Editing a minibinder against the ferredoxin reductase component of 3-ketosteroid-9-alpha-monooxygenase

The target, from Actinomycetes, is this sequence, which may be one domain of the protein: MVVQLDGETHTVSWPRHAKLLDVLLDRGLDAPFSCREGHCGACACTLRRGKVNMEVNDVLEQQDLDEGLILACQSRPETDSVEVTYDE

The starting binder is: GNPLREIARDIRFYRDFKPARLFLWRLKGLVRRKQEGVPEEELLREGKRYARAIKKRMPARERRELFERIRGKRREFFSESFYREVEEEVYQ

Predicted complex (target, then binder):
Amino acid sequence: MVVQLDGETHTVSWPRHAKLLDVLLDRGLDAPFSCREGHCGACACTLRRGKVNMEVNDVLEQQDLDEGLILACQSRPETDSVEVTYDE
Amino acid sequence: GNPLREIARDIRFYRDFKPARLFLWRLKGLVRRKQEGVPEEELLREGKRYARAIKKRMPARERRELFERIRGKRREFFSESFYREVEEEVYQ
Repeated sequence: MVVQLDGETHTVSWPRHAKLLDVLLDRGLDAPFSCREGHCGACACTLRRGKVNMEVNDVLEQQDLDEGLILACQSRPETDSVEVTYDE
Repeated sequence: GNPLREIARDIRFYRDFKPARLFLWRLKGLVRRKQEGVPEEELLREGKRYARAIKKRMPARERRELFERIRGKRREFFSESFYREVEEEVYQ
């Protein structure tokens, strides 16, 4: 997968069973978060390519989803190619 | 007032402006961490980082308006120096 964070682009491996936030933090990337439970929104980022599943989403409304927003702490990949950005 | 409720109202106000909503969600996260006991100095670094991110995504007028809203509600959960330093990142 590809992730844009703080103006830099990173390519990381994202296994199907892993949450996006965990992958980024394990790689040493300084991804934003707070609750890690799907209800605060601090981990929100924009999905540019691919598809994800969110386990819990108590904060993003349909308009947010239509704009490509996802919760990194709750997202697992559905596709082999995924791109996200924190800069949009 | 309750800062989490005030931030939630601001998020609804910016329903049509994604960069403001992202900043406000991140700010809400900092408030939660302060309530959980994280030192304000540690949170300040992240606040400045989030302020720098919106500088590239928001026109200057919208940044000032957003921060004026935040200032009007901030006195109860962060120090004045916190708001001043985060705000300085937004202006320059």

All structures and changes in binding described here are predicted, not measured.

Does R32L strengthen the binder's hold on the target? Yes, it strengthens predicted binding. In the binder's second helix, Arg32 only grazes the target's Ser34, Cys35 and Cys40, whereas leucine packs against Cys40. A compact nonpolar side chain probably suits this cysteine-bearing loop better than a long, charged one. The variant becomes the parent, the design on which further edits are made.

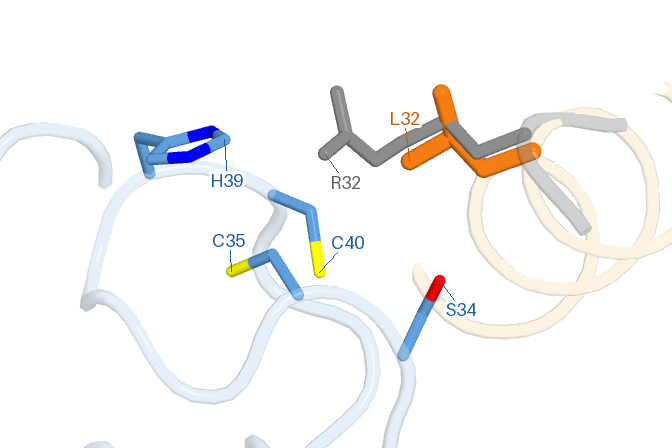
R32L is shown with target Ser34, Cys35, His39 and Cys40, the old side chain in gray, the new one in orange and the target's residues in blue. The close-ups each come from a single predicted structure, whose polar contacts are dashed; the text counts only contacts that most of the models share.

How does L4F/Y50F/A53F/R57K change binding? It boosts modelled binding. In the binder's third helix, Phe53 reaches target Asp87, which alanine did not. Phe50 rests on target Pro32 as tyrosine did, and Lys57 keeps the hydrogen bond to Asp87's backbone while giving up arginine's packing. Position 4, in the first helix, makes no lasting contact either way.

Elsewhere, binder Lys18 and Arg26 gain hydrogen bonds to the backbone of target Glu88 and Tyr86, respectively, while binder Asp16 loses its bond to Gln63 and Arg26 its bond to Ala42. A closer fit around the target's C-terminal end may explain the gain, though no single edit can be credited. All four pass into the parent.

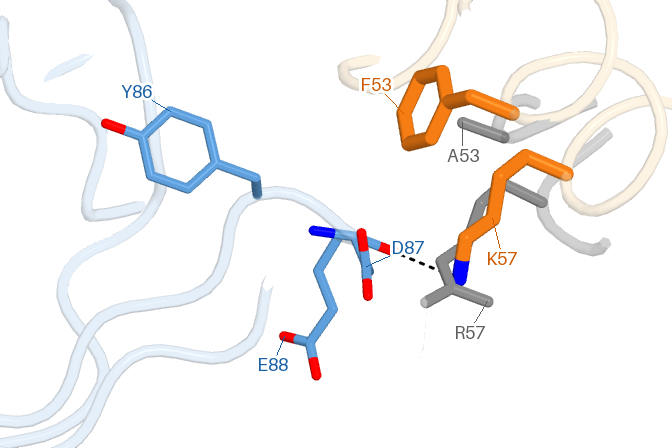
R57K and A53F are shown with target Tyr86, Asp87 and Glu88.

Is K18H/L22W/W25V/R33D expected to increase affinity? No; a large decrease is expected, and the variant cannot be placed reliably on the target. In the parent's second helix, Lys18 hydrogen-bonds to target Thr46, Glu67 and Glu88, Leu22 packs against Ala44 and Leu69, and Trp25 covers Gly41, Ala44, Val59, Leu60, Asp64 and Leu69. Binder Arg33 is peripheral. Shrinking the tryptophan while enlarging its neighbor plausibly spoils this largely nonpolar fit, but the effects cannot be separated. The parent stays.

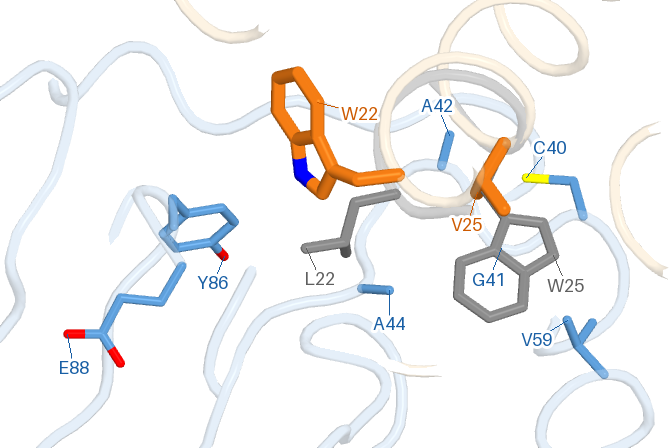
W25V and L22W are overlaid on the parent's pose, with target Cys40, Gly41, Ala42, Ala44, Val59, Tyr86 and Glu88.

What does K28F do to affinity? Nothing meaningful; predicted affinity holds steady. Lysine and phenylalanine both lean on target Cys40 from the binder's second helix. The hydrocarbon stem of lysine apparently supplies as much useful packing as a ring does, and the parent keeps Lys28.

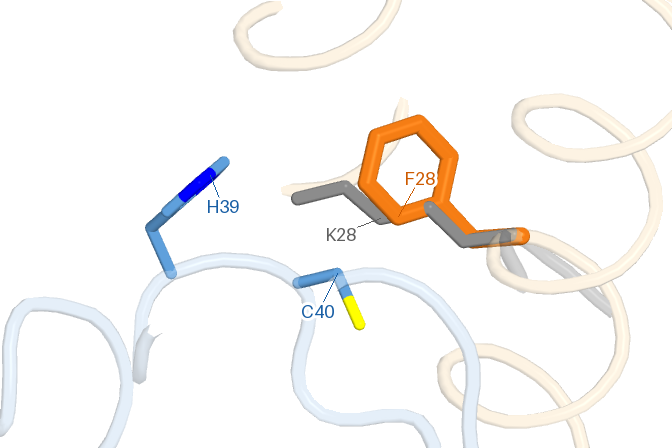
K28F is shown with target His39 and Cys40.

Does R12K tighten the binder's grip? No, computed binding stays roughly where it was. Position 12 lies in the binder's first helix, where neither side chain touches the target consistently, and the swap preserves the positive charge. The edit is not kept.

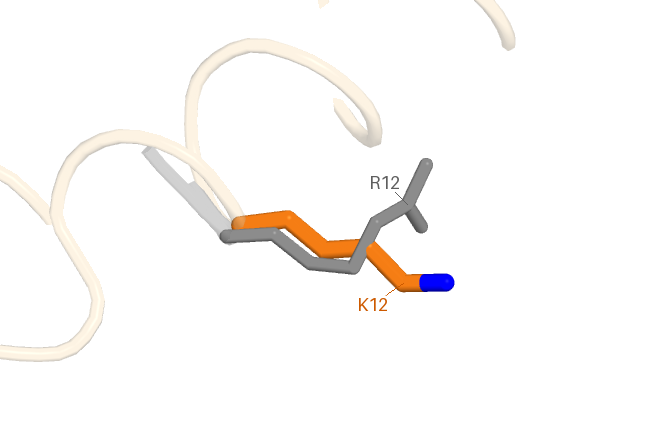
R12K is shown with no target residue near enough to draw.

How does R26A/F53A alter binding? It erodes predicted binding severely. Binder Arg26, in the second helix, gives up its hydrogen bond to the backbone of target Tyr86 for an alanine contact with Ala42, and position 53 no longer reaches Asp87. Binder Leu22 also leaves target Ala44 and Leu69, and Lys18 loses its bond to Glu67.

The binder's Trp25 and Phe50 pick up packing on target Cys40 and Ala42, respectively, but its Glu36 comes near the like-charged target Glu37. Removing two long side chains seems to unsettle the wider interface, and both edits are dropped.

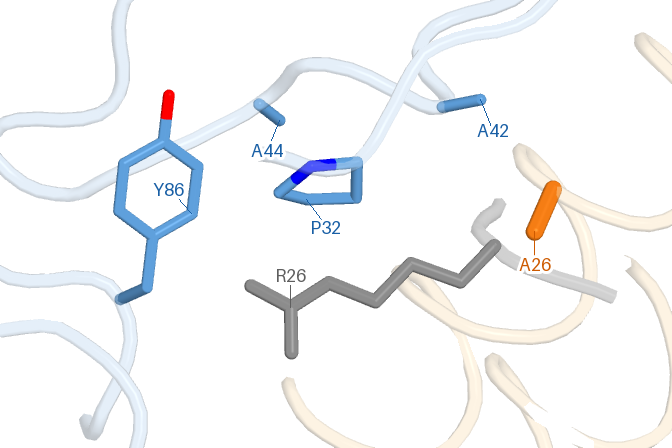
R26A is shown with target Pro32, Ala42, Ala44 and Tyr86.

Should L22A/R26E increase affinity? No; a steep decrease is expected, with no dependable model of the complex. Alanine is probably too short to replace binder Leu22 against target Ala44 and Leu69. Glutamate cannot donate the hydrogen bond that binder Arg26 offers the Tyr86 backbone, and it brings negative charge toward an acidic target. Either edit could be responsible, and neither is kept.

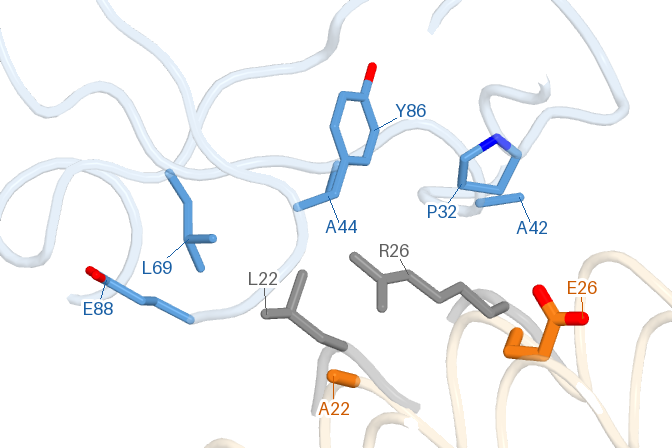
R26E and L22A are overlaid on the parent's pose, with target Pro32, Ala42, Ala44, Leu69, Tyr86 and Glu88.

What does R49N/K57Y do to affinity? It lowers predicted affinity sharply. From the binder's third helix, Arg49 forms salt bridges with target Asp6 and Asp30, while asparagine manages only a hydrogen bond to Asp30. Tyr57 still bonds to the backbone of target Asp87 and adds packing there. Binder Arg45 gains a salt bridge to Asp30 and Phe53 reaches Glu88, yet these apparently cannot offset the loss of two positive charges facing acidic residues. The parent is unchanged.

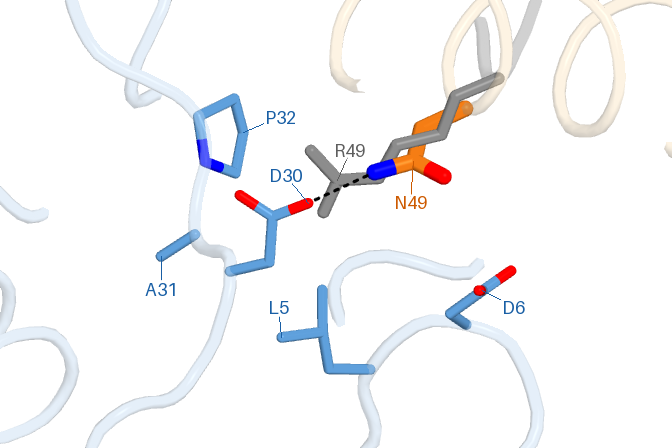
R49N is shown with target Leu5, Asp6, Asp30, Ala31 and Pro32.

Does W25A/R26K strengthen the binder's hold? No, predicted binding gets much weaker, and the binder's position becomes uncertain. Alanine at binder position 25 removes the broad ring lying across target Gly41, Ala44, Val59, Leu60 and Leu69. Lysine at 26 preserves the charge but lacks arginine's reach and branched hydrogen-bonding tip. The missing ring is a likely cause, although this pair does not isolate it. Both edits are discarded.

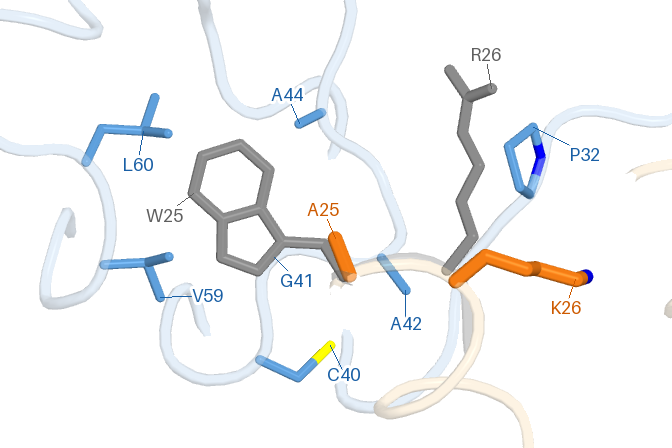
W25A and R26K are overlaid on the parent's pose, with target Pro32, Cys40, Gly41, Ala42, Ala44, Val59 and Leu60.

How does R26M change binding? It greatly erodes modelled binding. Methionine packs against target Pro32 and Ala42 but cannot keep the hydrogen bond to Tyr86's backbone, and the binder shifts. Its Lys18, Leu32 and Phe53 find new packing, while Leu22 comes off target Ala44 and Leu69 and Lys18 loses its bond to Glu67. This lone edit suggests that arginine's polar tip helps hold the second helix in register. The parent keeps Arg26.

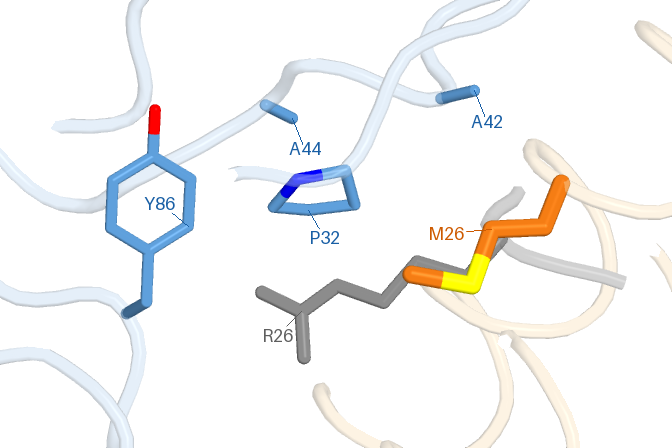
R26M is shown with target Pro32, Ala42, Ala44 and Tyr86.

Is D16Q/K18E expected to increase affinity? No; a large decrease is expected, and no trustworthy pose emerges. Asp16, in a binder loop, only brushes target Gln63, so it has little contact to lose. Binder Lys18, however, donates hydrogen bonds to target Thr46 and the backbone of Glu67 and Glu88. Glutamate cannot do that and would face acidic neighbors, making it the likelier culprit. Neither edit is carried forward.

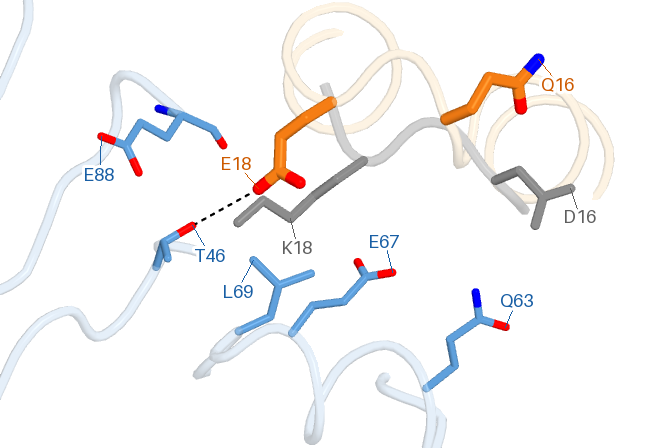
K18E and D16Q are shown with target Thr46, Gln63, Glu67, Leu69 and Glu88.

What does R21E/L32E/E46D/F53Y do to affinity? It lowers predicted affinity greatly, leaving the binding arrangement unresolved. In the parent's second helix, Arg21 forms salt bridges with target Asp64 and Glu67, so a glutamate there would probably be repelled. L32E puts a charge where leucine packs on target Ser34 and Cys40. The other edits look milder, as Asp46 stays acidic near target Asp30 and Tyr53 adds a hydroxyl to the ring beside Asp87. The whole set is rejected.

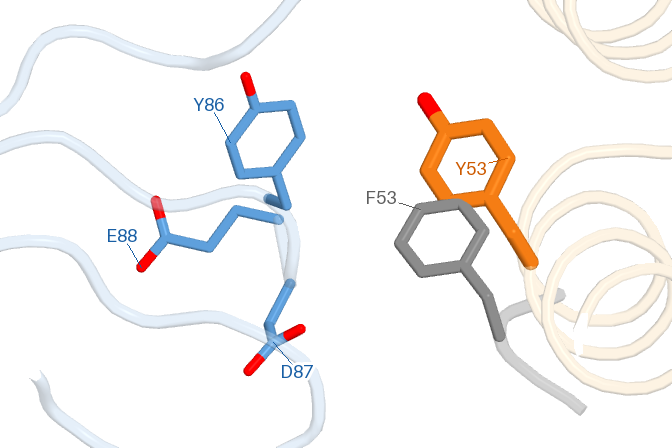
F53Y is shown with target Tyr86, Asp87 and Glu88.

Does R15Y/R21E/K28I/R33K strengthen the binder's hold? No, computed binding gets far weaker, again without a reliable pose. Arg15, in a binder loop, pairs with target Glu61 and bonds through the backbone to Gln63. Losing its charge while reversing that of binder Arg21 plausibly turns this acidic stretch from attractive to repulsive. The edits at binder position 28, on target Cys40, and 33, beside Phe33 and Ser34, cannot be judged separately. The parent stands.

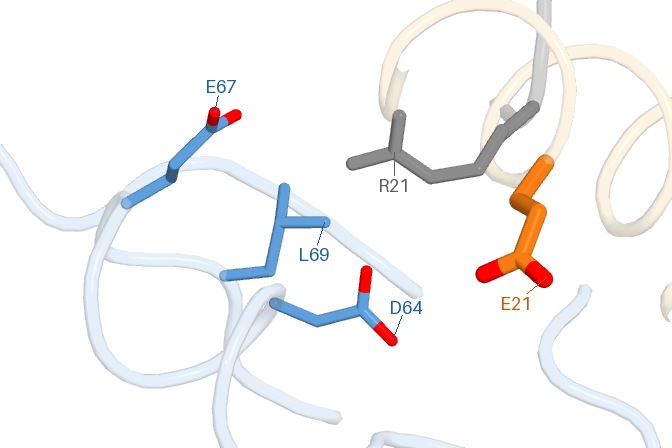
R21E is shown with target Asp64, Glu67 and Leu69.

How does E46N/Y83W affect binding? It boosts predicted binding. Glu46, in the binder's third helix, sits close to the like-charged target Asp30. Neutral asparagine only skims that residue, and binder Arg45 now forms a salt bridge with it. Position 83, in the fifth helix, has no regular target contact before or after. Relief of repulsion is the natural reading, though an indirect effect of the tryptophan is possible. Both edits join the parent.

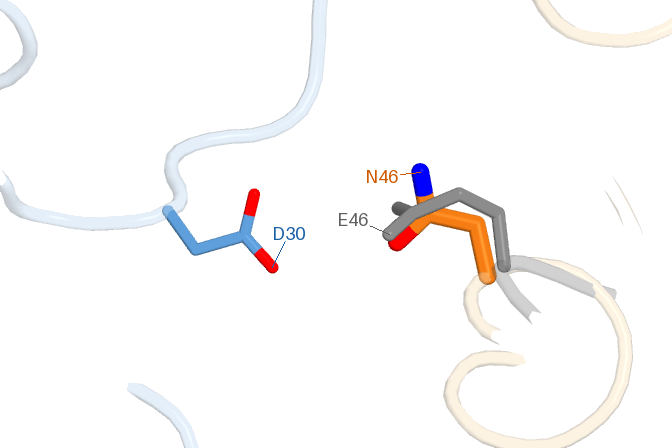
E46N is shown with target Asp30.

Is R15E/W25F/R26A/W83Y likely to increase affinity? No; a large decrease is expected, and the complex cannot be modelled with confidence. Phenylalanine offers less surface than binder Trp25, and alanine removes the hydrogen bonds that Arg26 makes in this parent to the backbone of target Ala44 and Tyr86. Binder Glu15 adds negative charge near an acidic stretch, while position 83 lies outside the interface. Several losses may add up, and none of the edits is kept.

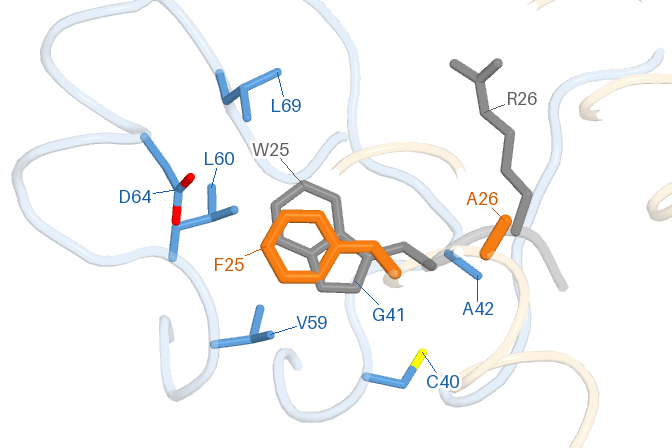
W25F and R26A are shown with target Cys40, Gly41, Ala42, Val59, Leu60, Asp64 and Leu69.

What does K18R do to affinity? It lowers predicted affinity. Arginine still packs on target Leu69 and bonds to the Glu88 backbone, and it gains a salt bridge with Glu67. However, lysine's hydrogen bonds to Thr46 and the Glu67 backbone disappear. The site seems to need more than positive charge, with lysine's compact tip fitting the surrounding oxygens better. The parent retains Lys18.

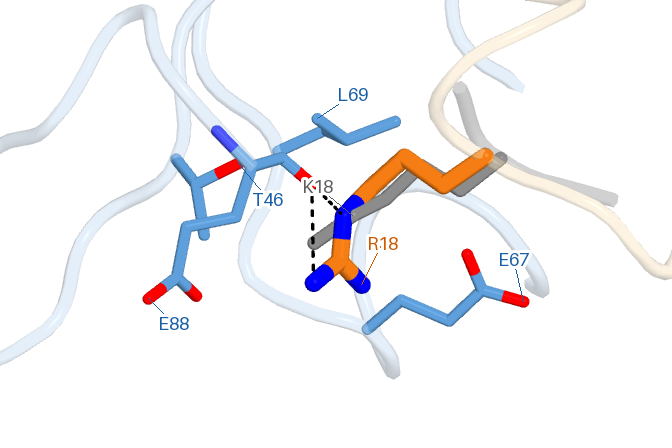
K18R is shown with target Thr46, Glu67, Leu69 and Glu88.

Does R12K strengthen binding in the current parent? No, predicted binding stays about the same. As in the earlier round, neither residue at this first-helix position engages the target, so Arg12 remains.

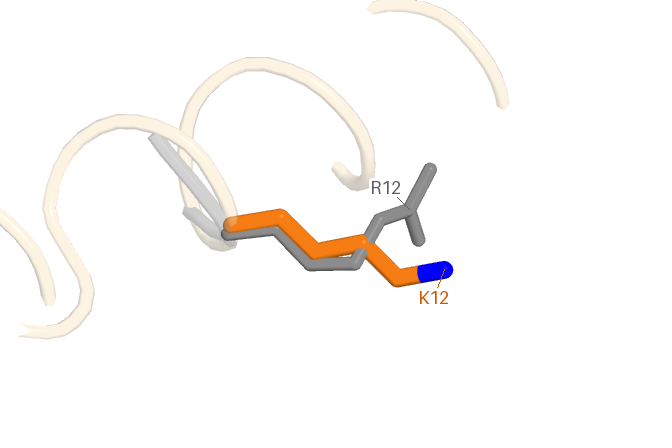
R12K is shown, with no target residue within drawing range.

How does D16Q/K18L/R49K/K57E change binding? It erodes modelled binding badly. Binder Leu18 still packs on target Leu69 but makes none of lysine's hydrogen bonds, and Glu57 loses the bond to Asp87's backbone, merely skirting that residue and Glu88. Binder Lys49 preserves the salt bridges to target Asp6 and Asp30, while Gln16 stays marginal. Binder Arg15 gains a salt bridge to Glu61, but Leu22 slips off Leu69. The changes at 18 and 57 are the most plausible causes, and the parent stays.

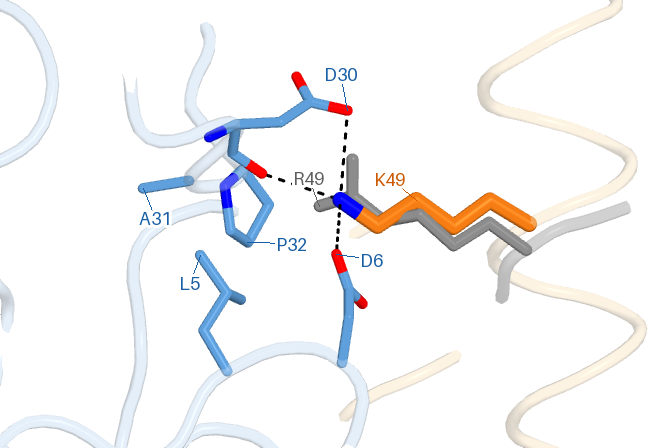
R49K is shown with target Leu5, Asp6, Asp30, Ala31 and Pro32.

The best design overall carries L4F/R32L/E46N/Y50F/A53F/R57K/Y83W. It has a confidently modelled interface and is predicted to bind far better than the starting binder.

Its sequence is: GNPFREIARDIRFYRDFKPARLFLWRLKGLVLRKQEGVPEEELLRNGKRFARFIKKKMPARERRELFERIRGKRREFFSESFWREVEEEVYQ

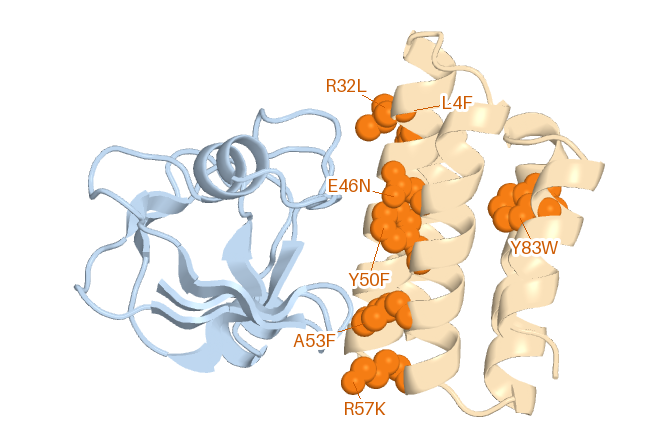
The whole final complex is shown with the target in pale blue, the binder in pale orange and the side chains that differ from the start as orange spheres.

For this target, the predictions favor a nonpolar center surrounded by positive side chains. On the binder's second helix, Trp25 and Leu22 cover the patch around target Ala44, Val59, Leu60 and Leu69, and leucine at 32 suits the Cys40 loop. Position 28 accepts lysine or phenylalanine. Single edits support lysine at 18, bonding to target Thr46 and the Glu67 and Glu88 backbone, and arginine at 26, bonding to the Ala44 and Tyr86 backbone.

With evidence only from combined edits, the predictions also favor binder Arg21 opposite target Asp64 and Glu67, a positive residue at 49 opposite Asp6 and Asp30, and a neutral one at 46, beside the salt-bridging Arg45. The binder's Phe50 rests on target Pro32, and its Phe53 and Lys57 meet Asp87. The predictions disfavor placing acids opposite the target's acids, shrinking binder positions 22 and 25, and trading the hydrogen bonds at 18 and 26 for packing alone.